Designing a minibinder for a bacterial peptidyl-prolyl cis-trans isomerase

The surface this binder covers is a pocket of aromatic and aliphatic side chains, bordered by loops and a few charged residues. It belongs to a bacterial peptidyl-prolyl cis-trans isomerase, and the binder is a helical protein of 83 residues. All structures and outcomes here are computed, so they are plausible predictions that no experiment has checked.

Target sequence: MPLSESDQPYIKTASGLEYRSLEEGQGEKPEASSTVTVHYMGCFEDGEQFDSSYDRDEPTTFPLSGVIPGWTEGLQLMSSGSKYQFRIPYDLGYGEAGYSGVIPPKATLYFEIELISFK

Starting binder: DEEEERRLEREVERDLDEIAKKIKRGMPQDEIFYELEKVFEKMKDLPTDKHFRIRRRVARREGVDERKMKGYFLLIKIPEKNR

The predicted pose of the binder on its target:
Amino acid sequence: MPLSESDQPYIKTASGLEYRSLEEGQGEKPEASSTVTVHYMGCFEDGEQFDSSYDRDEPTTFPLSGVIPGWTEGLQLMSSGSKYQFRIPYDLGYGEAGYSGVIPPKATLYFEIELISFK
Amino acid sequence: DEEEERRLEREVERDLDEIAKKIKRGMPQDEIFYELEKVFEKMKDLPTDKHFRIRRRVARREGVDERKMKGYFLLIKIPEKNR
Repeated sequence: MPLSESDQPYIKTASGLEYRSLEEGQGEKPEASSTVTVHYMGCFEDGEQFDSSYDRDEPTTFPLSGVIPGWTEGLQLMSSGSKYQFRIPYDLGYGEAGYSGVIPPKATLYFEIELISFK
Repeated sequence: DEEEERRLEREVERDLDEIAKKIKRGMPQDEIFYELEKVFEKMKDLPTDKHFRIRRRVARREGVDERKMKGYFLLIKIPEKNR
């Protein structure tokens, strides 16, 4: 599943994380200690998908304290019901080493994330 | 050293086998992730290529969809110890 097309520019945070909103939700936002339930797709800069909860037909639940830094920061920008896209520089992802067999070294990661709920 | 690494690899694989059985029984995802955090602490001392191989062996042995197993592991913060 490719990233949704958007004409909006990415907004860069102080950490270097880049994001843009496709749909805004309402209400409170997760904190770094929150557990989030999301649908998401991740791909590389060339568009090759490396992971997707949509392909599994099942949302995935993650504690924000245990995920890559780009996710920890990014999810805190979102309210339930929102859908954002992120461009995650490798310092906020898997770094120079990558993750053998899945993420190459120094990979920039692109995500489209739908925040369903959090607690 | 190599012997300690092999021992740790076997220990991690046993832990993941037990978690895979719980996935098959329908344990809620947040509980699965909570149990995986303990295993991730042990995995810090293994090369990341072994993470992938162990996960694949366990998924195949226990009959769990490899994509579901990958989903539990992929976004986890990897310790900087071996960078």

At the start, binder Leu75 sits among target Tyr40, Phe62, Trp71 and Phe111, while binder Leu74 lies against target Asp51, Tyr99, Val102 and Ile103. Each trial mutates the template, meaning the best design so far. Below, target residues are marked as such, and all others are the binder's.

Trial 1. What follows from K44R in helix 2 and R67K in helix 4?

Result: The variant is predicted to bind about as well, and the template stays. Position 44 makes no lasting contact either way. Arg67 grazes target Asp55 and Arg56, and Lys67 only the latter. Both mutations preserve charge at peripheral positions, which may be why little changes.

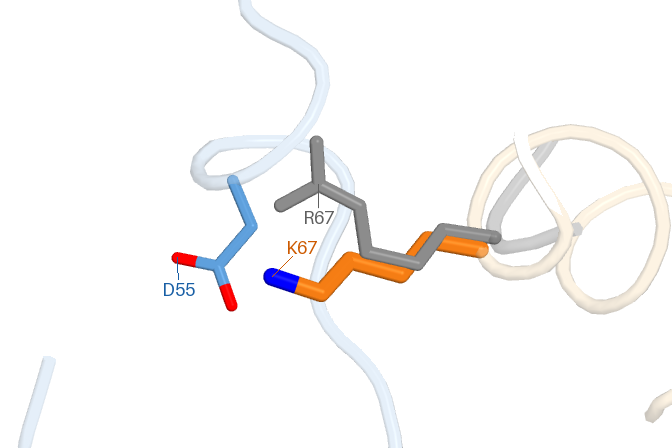
R67K beside target Asp55, with the old side chain gray, the new one orange and the target blue. Each close-up shows one of several predicted models, with close polar atoms joined by dashes; the description keeps to bonds found in a majority of the models.

Trial 2. How do E37M and M43L in helix 2 fare with K77N in the loop after helix 4?

Result: This design is predicted to bind better, and all three mutations enter the template. Asn77 retains the backbone hydrogen bond to target Gly66, adds a bond to the backbone of target Val67, and rests against target Ile68. Position 37 shifts its faint contact from target Pro63 to target Gly66, and position 43 stays off the interface. Asparagine's short amide plausibly suits this backbone edge, though its effect is not isolated.

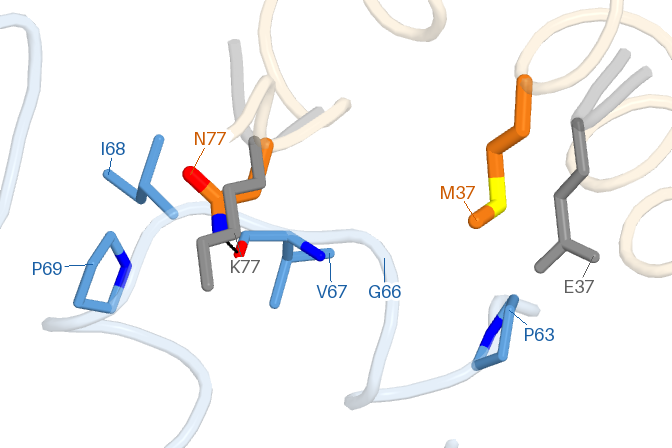
K77N and E37M with target Pro63, Gly66, Val67 and Ile68.

Trial 3. What about H51V in helix 3 with I76L in the loop?

Result: The pair is predicted to bind worse and is dropped. His51 lies against target Tyr99 and forms a hydrogen bond with it that a valine side chain cannot make, whereas Ile76 only brushes target Gly66. Losing that bond may matter, but the variant cannot be placed reliably on the target.

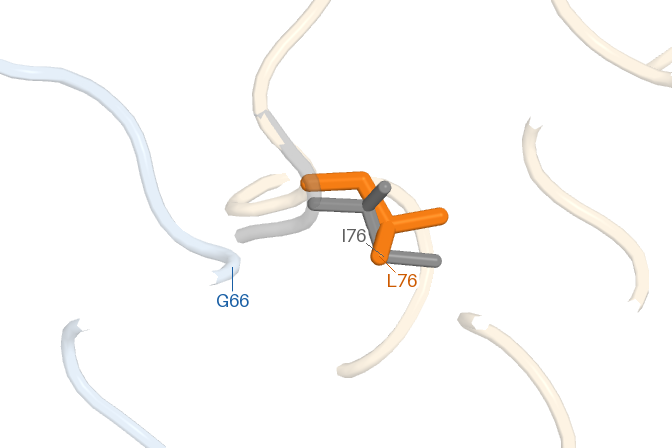
I76L near target Gly66.

Trial 4. What happens with T48F and H51Y in helix 3, plus N77W in the loop?

Result: Predicted binding is far worse, so the template stands. Thr48 and His51 both contact target Tyr99, and Asn77 follows target Gly66 to Ile68. Larger rings might crowd these sites, although there is no trustworthy arrangement of the new complex to confirm it.

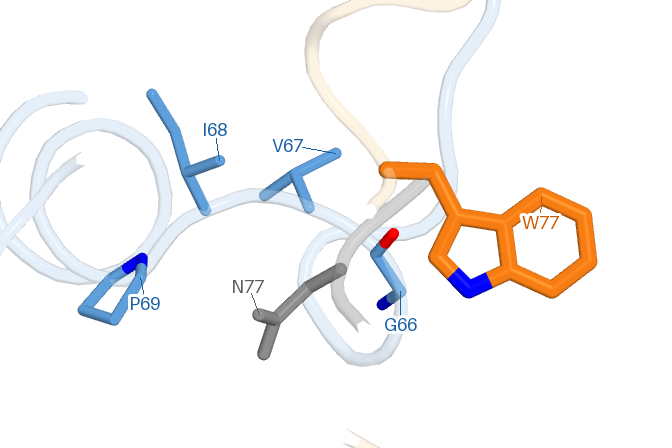
N77W alongside target Gly66, Val67, Ile68 and Pro69.

Trial 5. What do the loop mutations I78F and E80R do?

Result: With both, the design is predicted to bind far better and becomes the template. Neither old residue holds a steady contact. Now Arg80 lies against target Tyr94 and Tyr99, and Phe78 grazes the latter. Elsewhere, Arg67 and Asn82 gain hydrogen bonds while Thr48 loses one. Arginine's flat, positive end group suits aromatic rings and may explain the gain, but Phe78 could contribute.

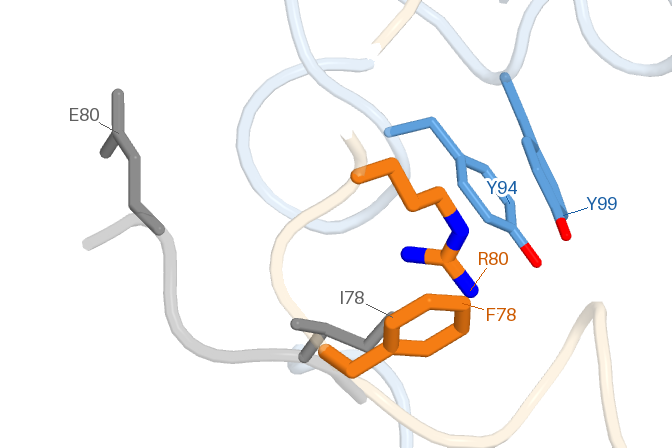
E80R and I78F with target Tyr94 and Tyr99, the two binders superimposed.

Trial 6. How does the template respond to L74F in helix 4 and F78L in the loop?

Result: It is predicted to bind far worse, and neither mutation is kept. Phe74 trades contact with target Tyr99 for target Phe50. Leu78 settles against target Tyr99, but Arg80 leaves target Tyr94 and Asn82 loses its hydrogen bonds. A ring at position 74 may disturb how the following loop sits.

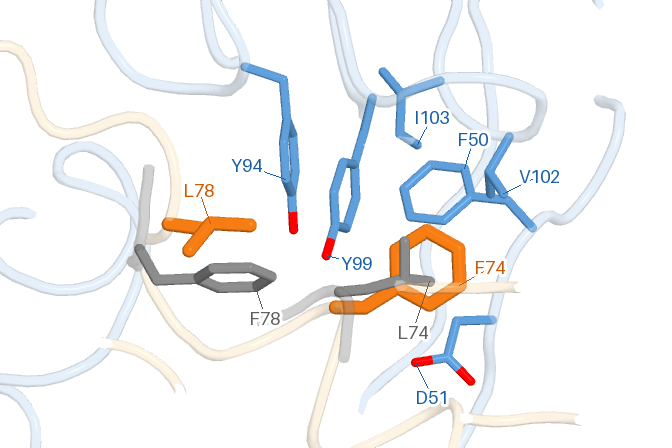
L74F and F78L among target Phe50, Asp51, Tyr94 and Tyr99.

Trial 7. What comes of F52W in helix 3 with K68R and L75F in helix 4?

Result: This combination, predicted to bind far worse, is set aside. Position 52 has no stable contact, and Arg68 preserves the salt bridge to target Glu58. Phe75, however, loses leucine's contacts with target Tyr40, Ile68, Trp71 and Phe111. The binder shifts, and Asn77 loses its bond to target Gly66, suggesting that the ring fits the pocket poorly.

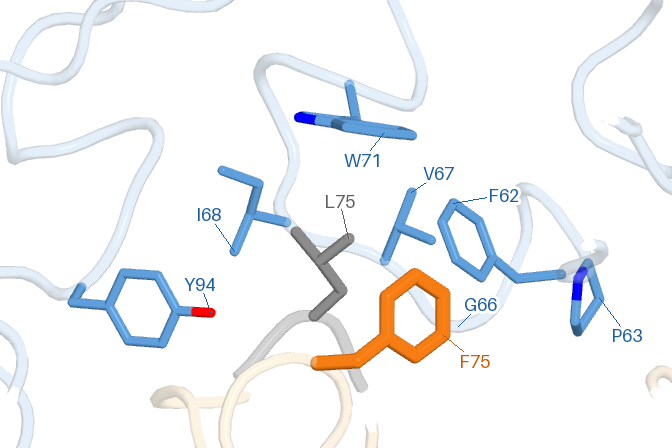
L75F with target Phe62, Val67, Ile68 and Trp71.

Trial 8. What is the effect of Q29H in helix 2 with L75W in helix 4?

Result: The variant is expected to bind far worse and is discarded. Gln29 hydrogen-bonds to target Glu58 and the backbone of target Pro59 and Thr61, and His29 retains only the last of these bonds. Trp75 reaches the aromatic pocket and bonds to target Tyr40, but gives up the backbone bond to target Ile68. Either mutation could be responsible.

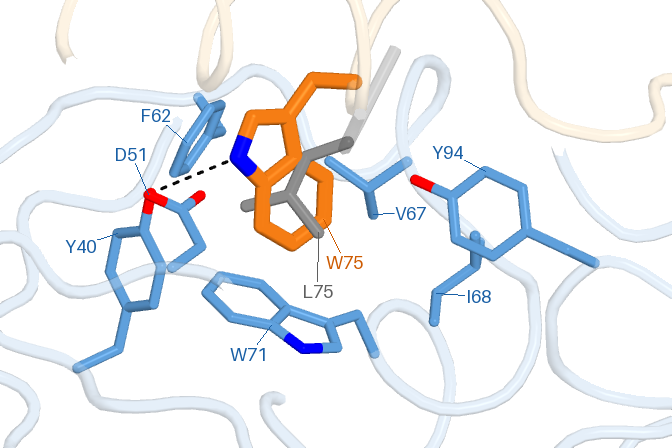
L75W with target Tyr40, Phe62, Ile68 and Trp71.

Trial 9. Suppose R61K in helix 3 joins N77K and R80E in the loop. What then?

Result: The design is predicted to bind worse, leaving the template unchanged. Position 61 stays off the interface, Lys77 loses contact with target Ile68, and Glu80 no longer engages target Tyr94 or Tyr99. These two reversions support a role for Asn77, Arg80 or both.

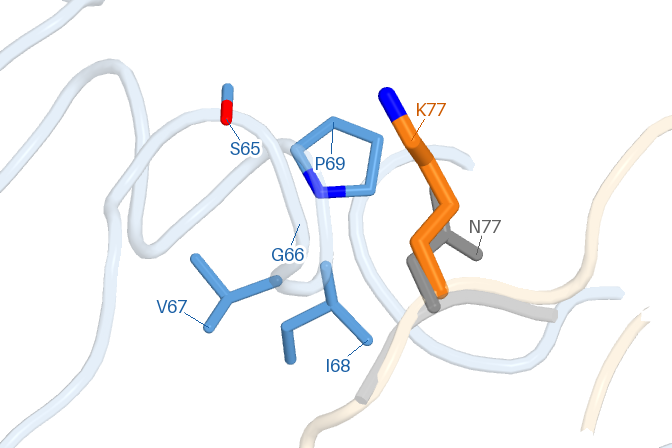
N77K beside target Gly66, Val67 and Ile68.

Trial 10. How does Q29R in helix 2 fare with Y72S and L75V in helix 4?

Result: Far worse binding is predicted, and none is carried forward. The mutations replace the hydrogen-bonding amide of Gln29, remove the Tyr72 ring from target Phe62 and shorten the pocket residue Leu75. Lost packing is a reasonable guess, but the variant's position on the target is uncertain.

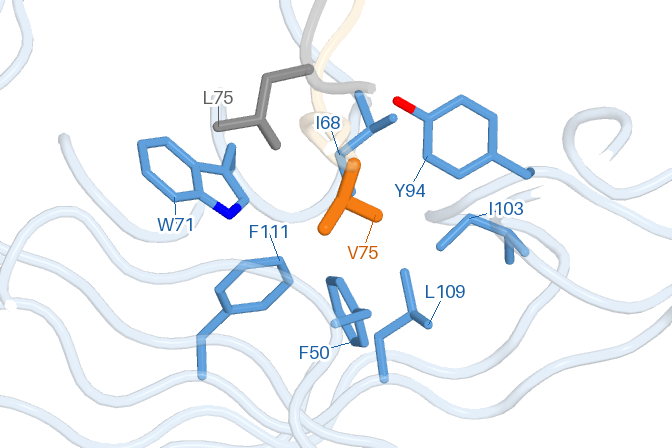
L75V with target Phe50, Ile68, Trp71 and Phe111.

Trial 11. What happens when L74F in helix 4 is paired with N77M in the loop?

Result: The pair is predicted to bind far worse, so the template holds. Phe74 again exchanges target Tyr99 for target Phe50. Met77 keeps none of asparagine's contacts, and Leu75 loses its backbone bond to target Ile68. Both designs carrying Phe74 fare poorly, which casts suspicion on it, though it is never tested alone.

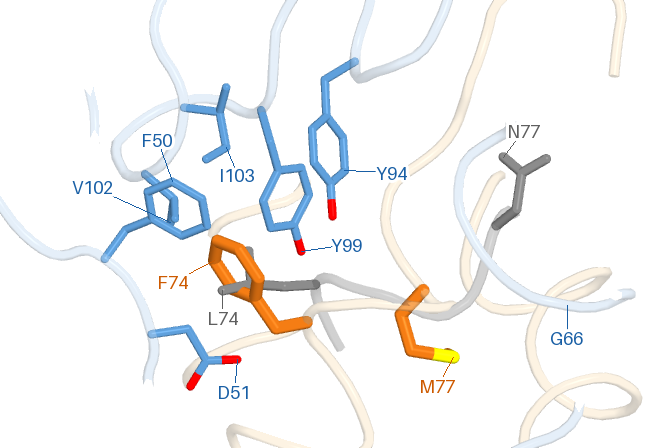
L74F and N77M with target Phe50, Gly66, Tyr94 and Tyr99.

Trial 12. What do R67K and L75I in helix 4 bring, together with N77H in the loop?

Result: This variant is predicted to bind worse and is not adopted. Lys67 lacks arginine's bond to the backbone of target Asp55. Ile75 keeps the aromatic contacts but leans on target Val67 in place of target Ile68, while His77 keeps asparagine's contacts and adds target Pro69. These modest differences do not clearly explain the decline.

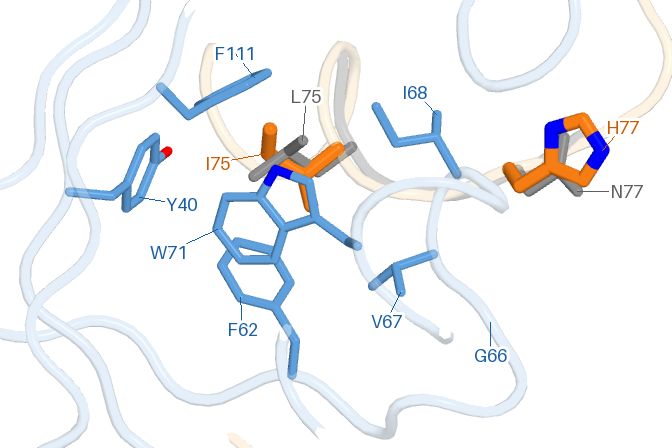
L75I and N77H with target Tyr40, Phe62, Val67 and Ile68.

Trial 13. What about V12I in helix 1 and T48S in helix 3?

Result: The design is predicted to bind better, and both mutations join the template. Position 12 makes no steady contact, and Ser48 rests against target Tyr99 as threonine does. Asn82 even loses its bonds to the backbone of target Gly98 and Ser100, so the contacts leave this gain unexplained.

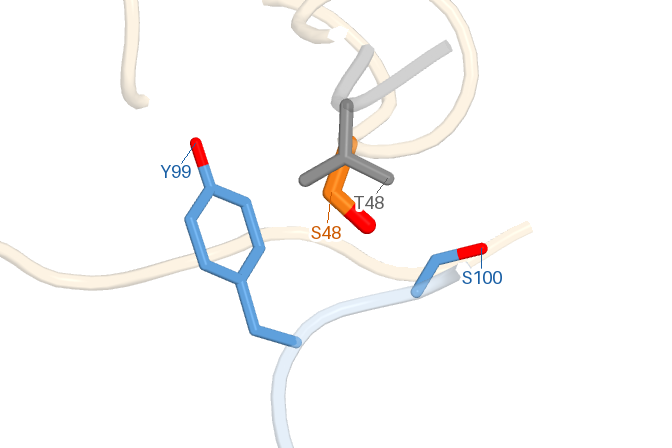
T48S beside target Tyr99 and Ser100.

Trial 14. How do F73D in helix 4 and N82S in the loop affect the design?

Result: It is predicted to bind far worse, and both are dropped. Phe73 only skims target Tyr99, as Asn82 does target Ala97, and no dependable placement emerges for the variant. Such light contacts explain little, but replacing a hydrophobic ring with a charge may unsettle the helix carrying Leu74 and Leu75.

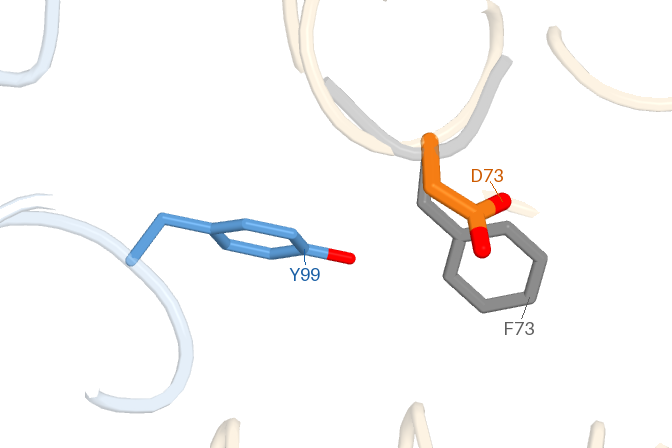
F73D near target Tyr99.

Trial 15. What follows from H51Q in helix 3 with N82D in the loop?

Result: Binding is predicted to be far worse, and the template is retained. The new contacts cannot be modelled with confidence. Asn82 has little contact to lose, whereas His51 offers target Tyr99 both a ring and a hydrogen bond. Every design replacing His51 falls behind, hinting that its particular shape matters, although each carries other mutations.

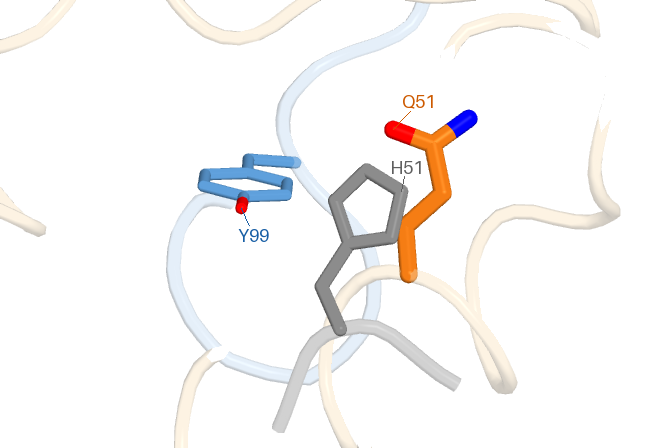
H51Q beside target Tyr99, the two binders superimposed.

Trial 16. What is the effect of R67D in helix 4 with F78N in the loop?

Result: The variant is predicted to bind far worse and is not kept. Asp67 loses arginine's hydrogen bonds to target Asp55 and Arg56, and its negative charge may be unwelcome near the former. Asn78 bonds to the backbone of target Val67, but Asn77 loses its hold on target Gly66 and Val67, suggesting a less favorable loop arrangement.

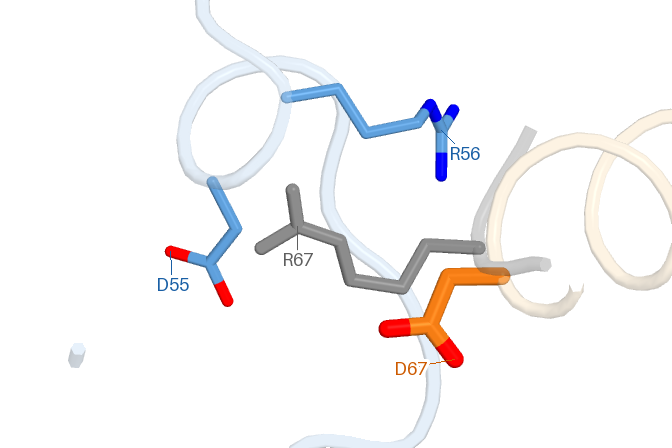
R67D with target Asp55 and Arg56.

The best design overall comes from trial 13. It carries V12I, E37M, M43L, T48S, K77N, I78F and E80R, and is predicted to bind far better than the start.

Final binder: DEEEERRLEREIERDLDEIAKKIKRGMPQDEIFYELMKVFEKLKDLPSDKHFRIRRRVARREGVDERKMKGYFLLINFPRKNR

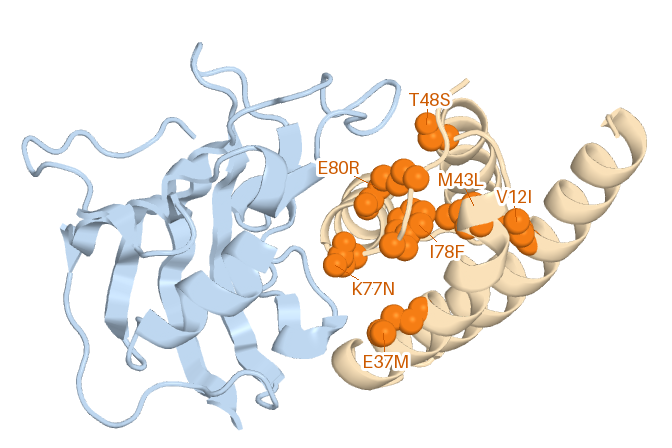
The final complex, with the target pale blue, the binder pale orange and side chains that differ from the start as orange spheres.

Against this target, the predictions favor two central leucines: Leu75 against target Tyr40 and Trp71, and Leu74 against target Tyr94, Tyr99, Val102 and Ile103. Around them, they favor Asn77 along target Gly66 to Ile68, Arg80 against target Tyr94 and Tyr99, and His51 with a small residue at position 48 beside target Tyr99. Gln29, Arg67 and Lys68 supply polar partners for the stretch from target Asp55 to Thr61, while the rings of Phe33 and Tyr34 cover target Pro63.

The predictions disfavor aromatic replacements for either leucine, beta-branched residues at 75, substitutes for His51, and acidic residues at 67, 73 or 80. Because every trial combines mutations, each of these preferences remains an inference.